# Fitting a helical minibinder to a Streptomyces CdiI immunity protein

The target is a CdiI immunity protein domain-containing protein from Streptomyces: MPETAIGGWLTVLADHLKRSIEEGDVPEPSSPQTHWEWHARFPETAQLLGGWFSQDIVDEFPDHDAAVSDYATTTHPQLVARLVGELHELLALPCLDEGDYALAAAELGMEVGPPEPFSHGAWFQSVATALSST

The starting binder has 91 residues in four helices: SEMKRLVKLGKERLGYYLTRLPGITDEDIAKLADDLKAMGDSEEANDMEAVADFIEELVKKYAPEASKKEIAMVRSGFLSTMEAMKELQNQ

Predicted complex (target, then binder):
């Protein structure tokens, strides 16, 4: 199986896991380095941020909560669940600080920043929490 | 290449999440790896969502105290990696 097929990649992951426990070392995941890597890693986050928080769209909603609610009601539930997982991953990346969350948001297409008094990180957490209960 | 970068980033991402699951031992990780490889060799490995469900069941098996957050991170990490690889192959 080639490593680019699901089955082949599962073998790559399995071999990596065994090597990691044999060596006693599990490297921390690196942050995305390019525009393409950011979008490959956080595609549903990019969909939300670019689709609902662009300058062209934001005026359709009275506030950020209304925009997030519209995303959640018009997006398949399994994709909403994937967004929640992505936000958790983003917030768990080691070595990212609040400035990095602002840059990640911009890279993923957010043109309208979080509502006051939210920082980007706090807002990502609030969205993940809100959408986890739906 | 972008494809080799995707493969590498995905395995490091999932490897990190899986090895940090609560209560998981090196013996559990080795068994989980064997189960992943066996699934990878099966005919069922053609269905991305079915494999995602299988991985979630492995997490519950070897780390029954795993949180919904930890499960969501593993699941989203797998699915986003596979979809990125599929998209790149179609270009």
């Amino acid at each position: 199986m080639p490593e680019t097929a699901i089955g082949g990649w599962l073998t790559v992951l399995a071999d990596h896991l065994k090597r990691s426990i044999e060596e006693g070392d599990v490297p921390e995941p690196s942050s995305p380095q390019t525009h393409w890597e950011w979008h490959a890693r956080f595609p549903e986050t990019a969909q939300l941020l670019g689709g609902w928080f662009s300058q062209d769209i934001v005026d359709e909603f009275p506030d950020h909560d209304a925009a997030v609610s519209d995303y959640a009601t018009t997006t398949h539930p399994q994709l909403v669940a994937r967004l929640v997982g992505e936000l958790h991953e983003l917030l768990a990346l080691p070595c990212l600080d609040e400035g990095d969350y602002a840059l990640a948001a911009a890279e993923l297409g957010m043109e309208v920043g979080p509502p006051e008094p939210f920082s980007h990180g706090a807002w990502f957490q609030s969205v993940a929490t809100a959408l986890s209960s739906t | 290449s972008e494809m080799k970068r995707l493969v590498k980033l995905g395995k490091e991402r999932l490897g990190y999440y899986l090895t940090r699951l609560p209560g998981i031992t090196d013996e559990d990780i080795a068994k989980l790896a064997d189960d992943l490889k066996a699934m990878g060799d099966s005919e069922e490995a053609n269905d991305m969502e079915a494999v995602a469900d299988f991985i979630e069941e492995l997490v519950k098996k070897y780390a029954p105290e795993a949180s919904k957050k930890e499960i969501a991170m593993v699941r989203s990490g797998f699915l986003s990696t596979m979809e990125a690889m599929k998209e790149l192959q179609n270009q």

The site includes the target's hydrophobic I6, W9, L13, L17 and I21, a loop around P29, and helical surfaces bearing W36, E37, R41, H88 and E89. Every structure and binding effect described here is a computer prediction, with nothing measured. Each variant is compared with the parent sequence, the best design so far. Residues belong to the binder unless labelled as the target's.

## Helix 2 and the edges of the site

Problem: A30 grazes target K18 and I21, and K69 rests on target H88. What do A30S and K69A do together?

Solution: Predicted affinity is higher, and this variant becomes the parent sequence. S30 and A69 touch the same partners as before, so the contacts leave the gain unexplained.

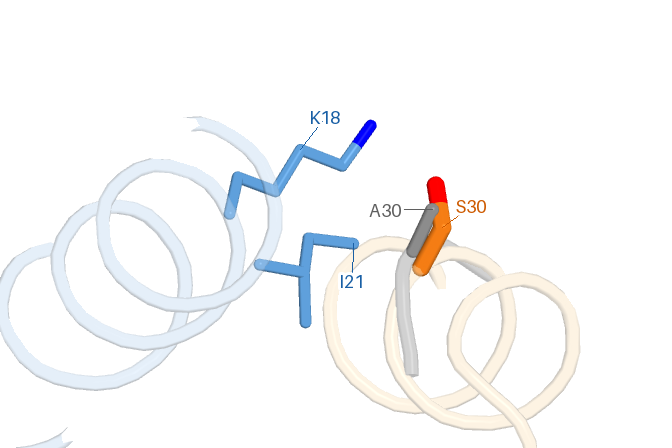
A30S beside target K18 and I21, with the old side chain gray, the new one orange and target residues blue. The close-ups each come from a single predicted structure, whose polar contacts are dashed; a bond that most other predictions lack is treated as absent in the text.

Problem: E2 has no steady partner, while D26 lies against target I21. How does a variant with E2L and D26K fare?

Solution: It brings a predicted gain, and both mutations are kept. L2 settles on target W36, and K26 stays on target I21. Leucine against an aromatic ring is a plausible benefit, though lysine's longer hydrocarbon stem may also help.

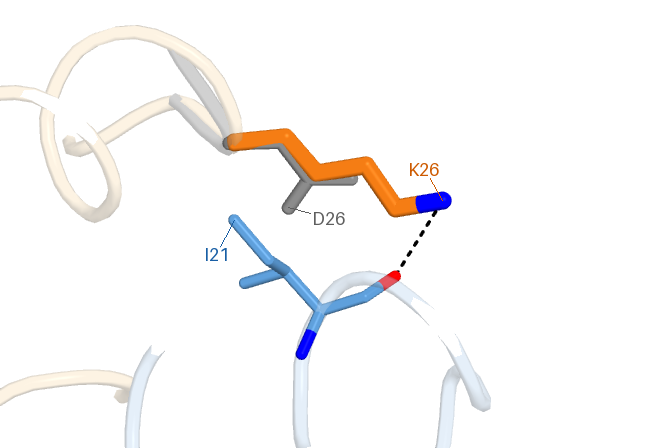
D26K next to target I21.

Problem: G40, in helix 2, lightly brushes target M1, G7 and L10, and A50 has no steady contact. What follows from G40A with A50K?

Solution: Predicted affinity is lower. A40 presses on target G7 and L10, K50 finds no partner, and K37 moves from target T11 to A14. The added methyl may nudge helix 2 out of place.

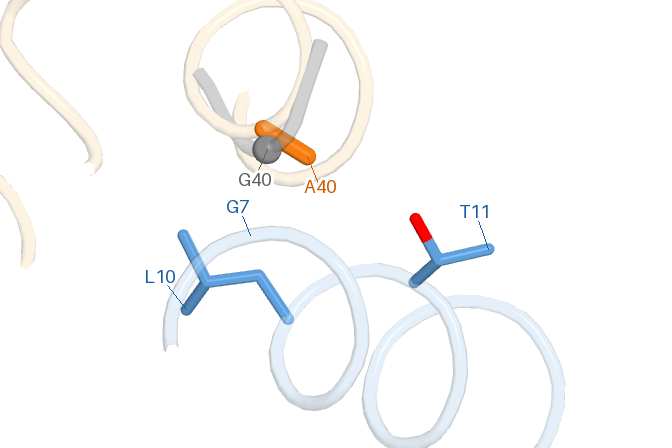
G40A with target G7, L10 and T11.

## The tyrosines of helix 1

Problem: Y17 packs against and hydrogen-bonds to target E89, D34 pairs with target K18, M48 grazes target I6, and M85 covers target T4 and W9. What is the effect of Y17D, D34E, M48L and M85L?

Solution: The result is a large predicted loss. E34 keeps the salt bridge and L48 packs on target I6, but D17 loses its partner and L85 only skims target W9. Those last two are the likeliest causes, since aspartate is short and shares glutamate's charge, and leucine lacks methionine's reach.

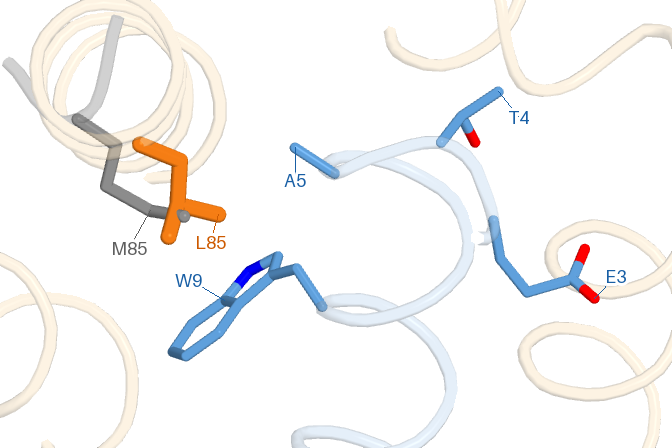
M85L near target E3, T4, A5 and W9.

Problem: L2 sits on target W36, and Y16 spans target V26, E28 and P29. How do L2W and Y16M compare?

Solution: Predicted affinity is much lower. W2 still meets target W36, whereas M16 retains only target P29. A broad ring probably covers this loop better than a slender chain.

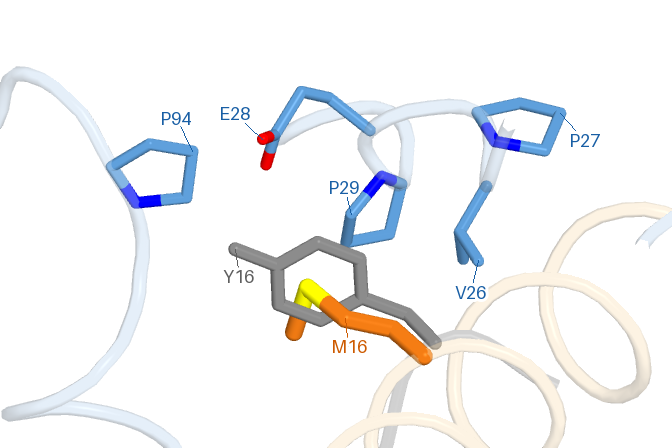
Y16M at the target loop of V26, P27, E28, P29 and P94.

## Along the target helix from V12 to K18

Problem: E12 just reaches target H16, and A33 nestles among target A14, L17 and K18. What happens with E12Y and A33V?

Solution: A large predicted loss follows. Y12 packs on target H16 and H39, and V33 keeps alanine's partners, but S30 and D34 lose their polar bonds to target K18. Branched valine may wedge the helices apart.

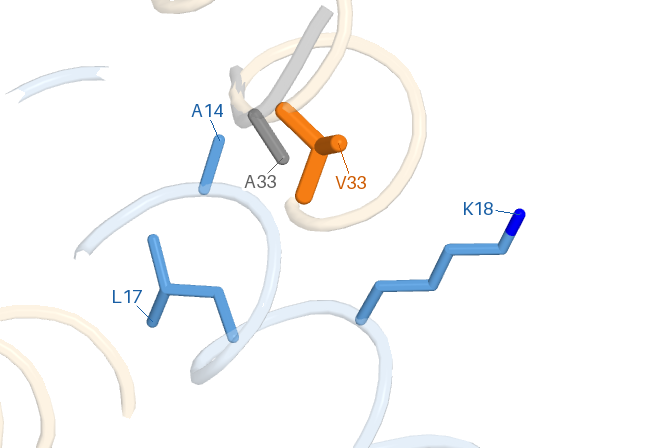
A33V with target A14, L17 and K18, the old binder laid onto the new pose.

Problem: A33 occupies that same spot, and M82 lies on target I6 and W9. What comes of A33Y with M82W?

Solution: Predicted affinity falls steeply. The binder shifts, with Y33 meeting target L17, K18 and I21 and residue 6 sliding from target W36 to W9. W82 keeps methionine's partners. Either large ring could be forcing the move.

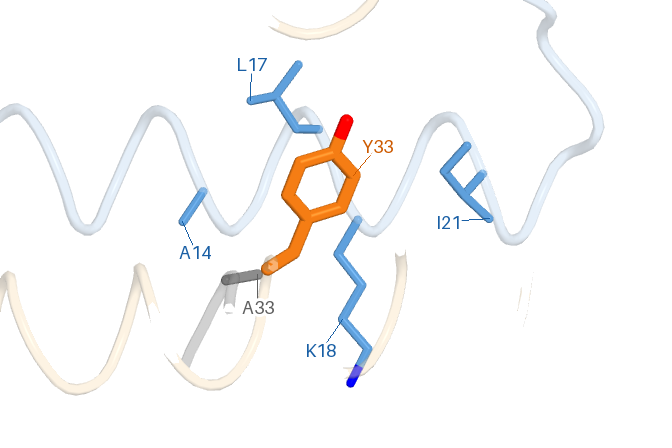
A33Y among target A14, L17, K18 and I21.

Problem: K11 runs along target V12, L13 and H16, near the like-charged target R19, and A84 grazes target A40. How does K11R with A84N perform?

Solution: Predicted affinity is lower. R11 leaves target L13 and remains near target R19, while N84 hydrogen-bonds to the backbone of target A40. That bond may not repay the cost of stripping water from an amide, but the two effects cannot be separated here.

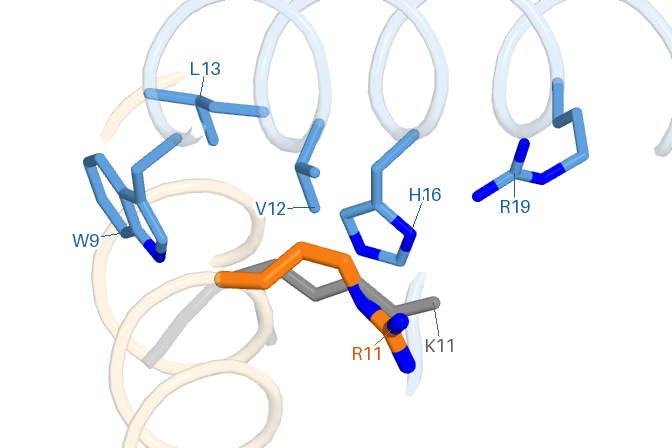
K11R with target W9, V12, L13, H16 and R19.

Problem: E12 skims target H16, and A33 faces target A14, L17 and K18. What about E12S and A33F?

Solution: The predicted loss is large, and the model finds no reliable binding arrangement, so new contacts cannot be read. Valine, tyrosine and phenylalanine at 33 have each accompanied a steep drop, which suggests little room there, although none was tested alone.

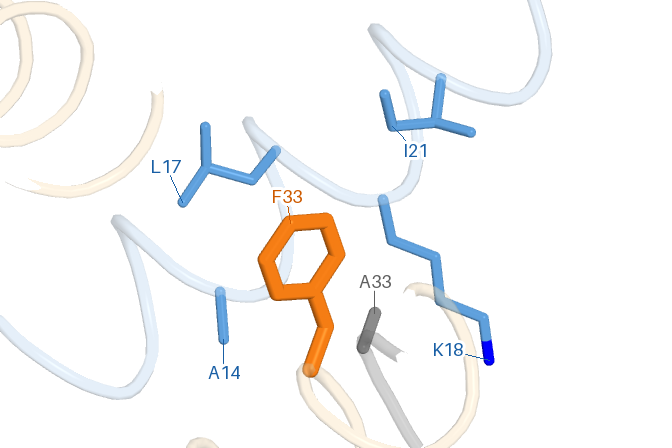
A33F beside target A14, L17, K18 and I21.

## Around target I6 and W9

Problem: A45, in a loop, brushes target I6 and G7, and E49 brushes target Q78. What do A45N and E49N change?

Solution: They give a predicted loss. N45 remains marginal, N49 has no steady partner, and K37 loses target T11 and D15. The cause is unclear, though asparagine's weak preference for helices could matter at 49.

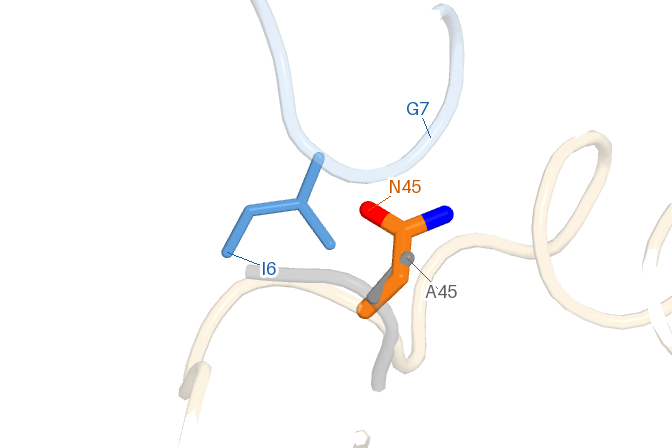
A45N near target I6 and G7.

Problem: E12, L32 and A72 lightly touch target H16, L17 and G85, respectively, and M85 packs on target T4 and W9. How does a variant with E12D, L32I, A72E and M85L fare?

Solution: Predicted affinity is far lower. D12 and I32 stay peripheral, E72 meets target A81, and Y17 loses its hydrogen bond to target E89. L85 keeps only target T4. Both M85L variants loosen the contact with target W9, making it a suspect among several.

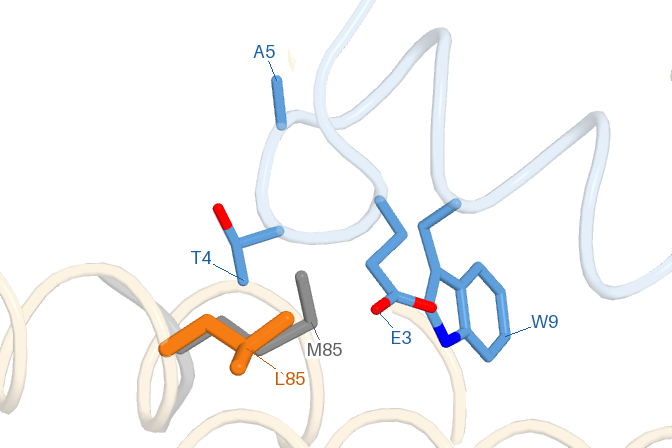
M85L alongside target E3, T4, A5 and W9.

Problem: A69 touches target H88, and M82 contacts target I6 and W9. What results from A69R and M82F?

Solution: This pair shows a predicted loss. R69 stays on target H88, while F82 holds target I6 but trades target W9 for A5. Flexible methionine may fit here better than a rigid ring, though restoring a long, positive residue at 69 could also cost something.

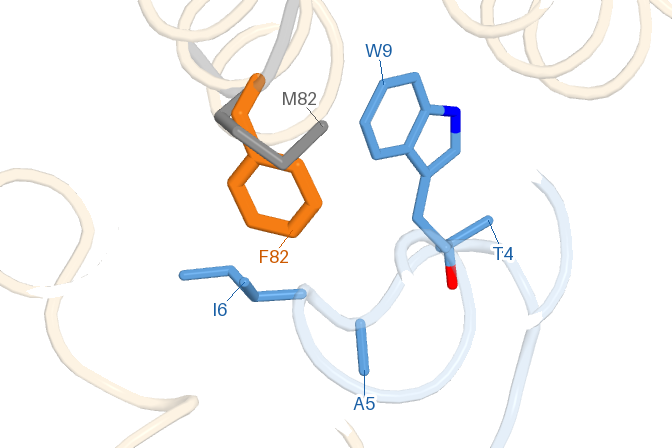
M82F with target T4, A5, I6 and W9.

## Along helix 1

Problem: L2 rests on target W36, and Y16 covers target V26, E28 and P29. What is the effect of L2I with Y16H?

Solution: Predicted affinity drops sharply. I2 keeps target W36, but H16, like methionine earlier, holds only target P29. In both variants R20 gains a salt bridge to target E28, apparently too little to replace tyrosine's coverage. Position 2 also changes both times, so it may share the blame.

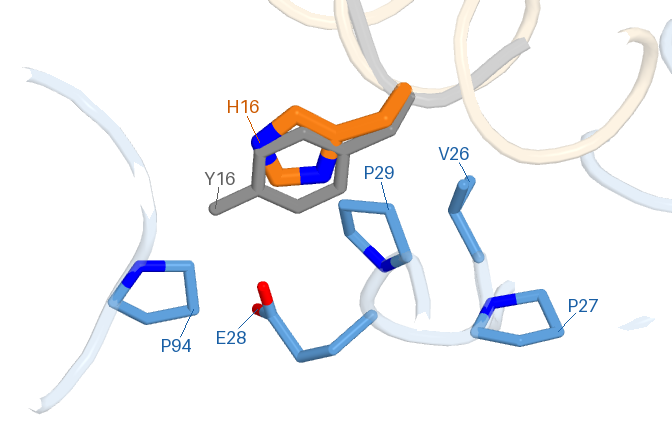
Y16H against target V26, P27, E28, P29 and P94.

Problem: R5 forms a salt bridge with target E37, and E49, in helix 3, grazes target Q78. What follows from R5Y and E49P?

Solution: The outcome is a large predicted loss. Y5 gives up the bridge to pack on target W36 and E37, and P49 has no steady contact. S80 and E83 also lose target partners. Proline may distort helix 3 and unsettle its neighbour, helix 4.

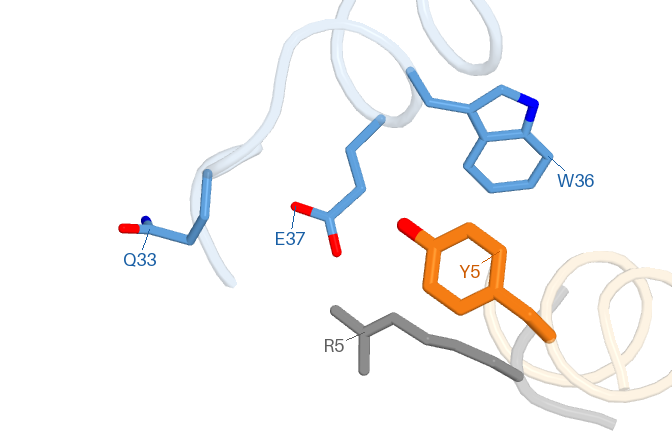
R5Y near target Q33, W36 and E37.

Problem: L14 packs on target W9 and L13, and A72 barely reaches target G85. How do L14F and A72N fare?

Solution: Predicted affinity is much lower, and no dependable complex emerges. Phenylalanine may overfill the hydrophobic centre, or position 72 may need to stay small, but there are no contacts to decide between them.

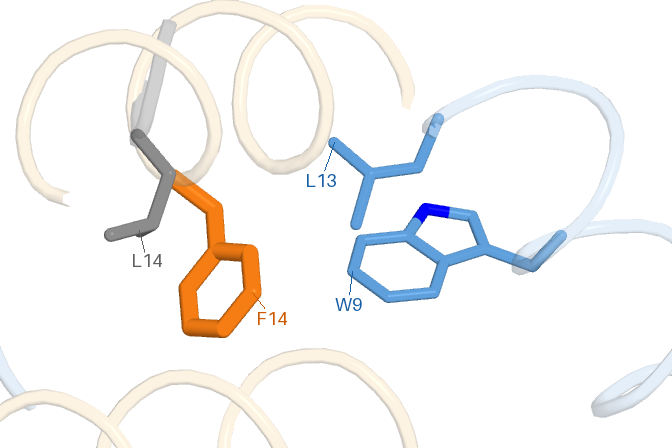
L14F next to target W9 and L13.

Problem: R5 pairs with target E37, and M73 lies across target H88, E89 and A92. What happens with R5F and M73V?

Solution: Predicted affinity is about the same, and the parent sequence stays. F5 packs on target W36 and E37, V73 keeps target H88 and E89, and Y17 loses its hydrogen bond. New packing may offset the losses. A ring at 5 appears tolerable, pointing toward proline as the trouble in the R5Y variant.

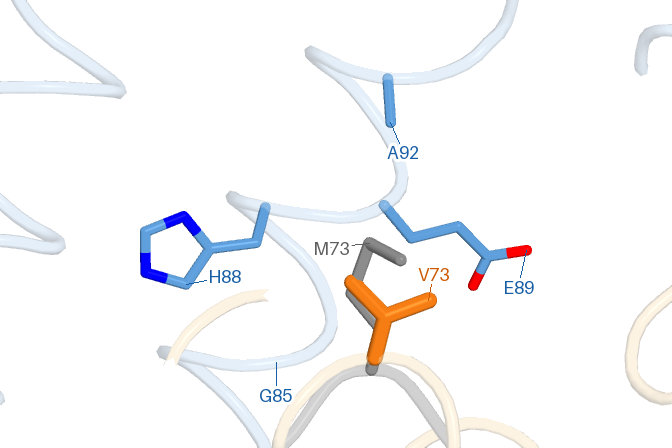
M73V with target G85, H88, E89 and A92.

## Around target R41, I21 and H88

Problem: L9 grazes target S30 and E37, K11 lies on target V12, L13 and H16, and N46 brushes target I6. What do L9D, K11R and N46D do?

Solution: Predicted affinity is higher, and all three enter the parent sequence. D9 forms a salt bridge with target R41, R11 packs on target V12 and H16, and D46 stays peripheral. Since K11R also appeared in a predicted loss, the new charge pair is the more likely source of the gain.

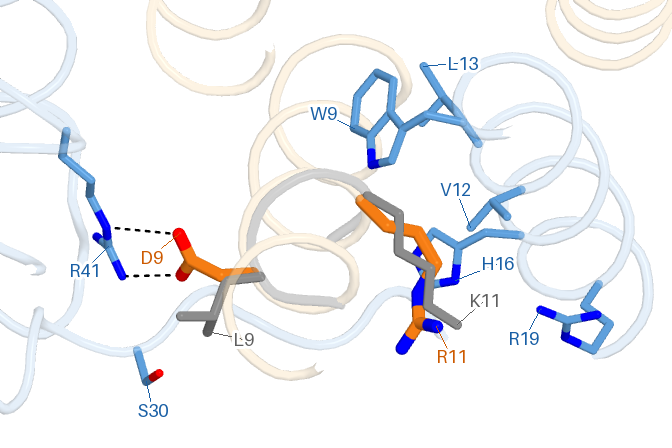
K11R and L9D with target W9, V12, L13, H16, R19, S30 and R41.

Problem: L6 packs on target W36, K26 rests on target I21, D41 grazes target T11, and V59 has no steady contact. How does L6V, K26I, D41P and V59I compare?

Solution: The four give a predicted gain and are carried forward. V6 keeps target W36, which E87 now also touches. I26 packs on target I21, P41 meets target M1, and I59 has no target partner. Isoleucine plausibly suits its hydrophobic neighbour, and proline may steady its loop, but no mutation is isolated.

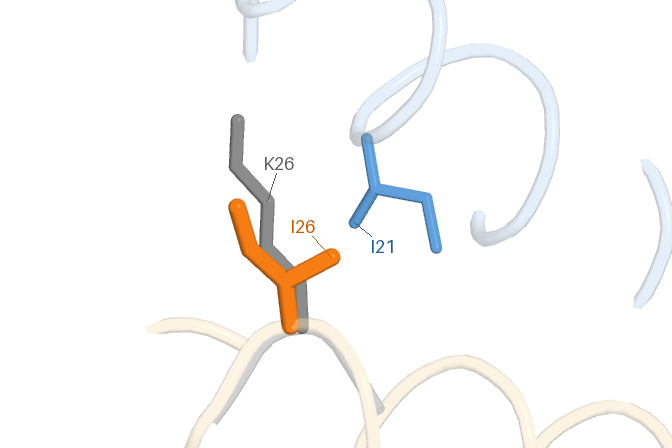
K26I beside target I21.

Problem: I26 contacts target I21, and M73 spans target H88, E89 and A92. What comes of I26V with M73S?

Solution: There is a large predicted loss, and the binder is repositioned. V26 keeps target I21, but S73 moves to target H39 and A40, hydrogen-bonding to the former's backbone, and L2 leaves target W36. Given that valine was tolerated at 73, serine is probably too small and polar to anchor it.

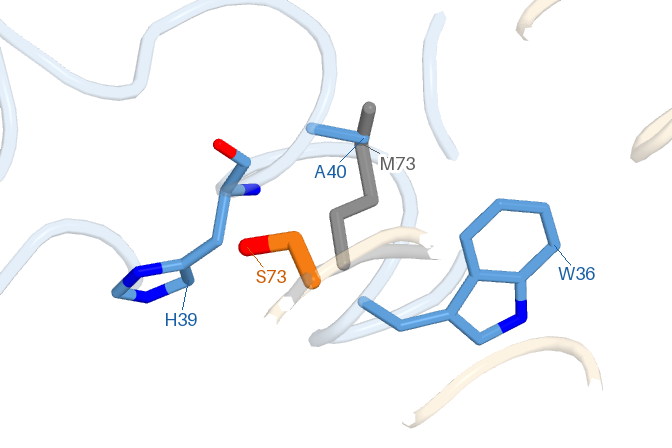
M73S with target W36, H39 and A40, the old binder laid onto the new pose.

## What this target wants from a binder

The best design carries E2L, L6V, L9D, K11R, D26I, A30S, D41P, N46D, V59I and K69A. Its predicted affinity is far higher than at the start, and its interface is modelled with confidence.

Its sequence is: SLMKRVVKDGRERLGYYLTRLPGITIEDISKLADDLKAMGPSEEADDMEAVADFIEELIKKYAPEASKAEIAMVRSGFLSTMEAMKELQNQ

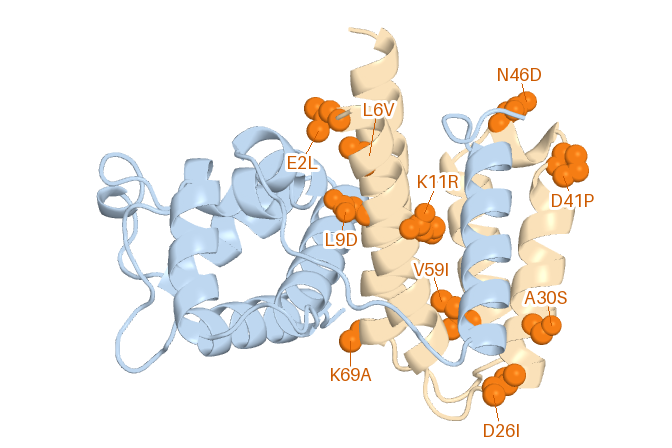
The final complex, with the target pale blue, the binder pale orange and side chains that differ from the start as orange spheres.

Because the mutations come in groups, preferences at single positions are inferences. The predictions favor a hydrophobic centre on target I6, W9 and L13, supplied by L14, F78 and the flexible M82 and M85. Around it they favor aliphatic residues at 2 and 6 for target W36, isoleucine at 26 for target I21, and a nonpolar side chain at 73 for target H88 and E89. Tyrosine suits both 16, across the target's P29 loop, and 17, against target E89.

The favored design also matches charges, pairing D9 with target R41, R13 with target E89, D34 with target K18 and E83 with target R82.

The predictions favor staying small at A33 and G40, and probably A72. They argue against larger rings at 14 and 82, trimming either tyrosine, leucine at 85, serine at 73 and proline in helix 3. Extra contacts count for little in these models when they disturb the existing fit.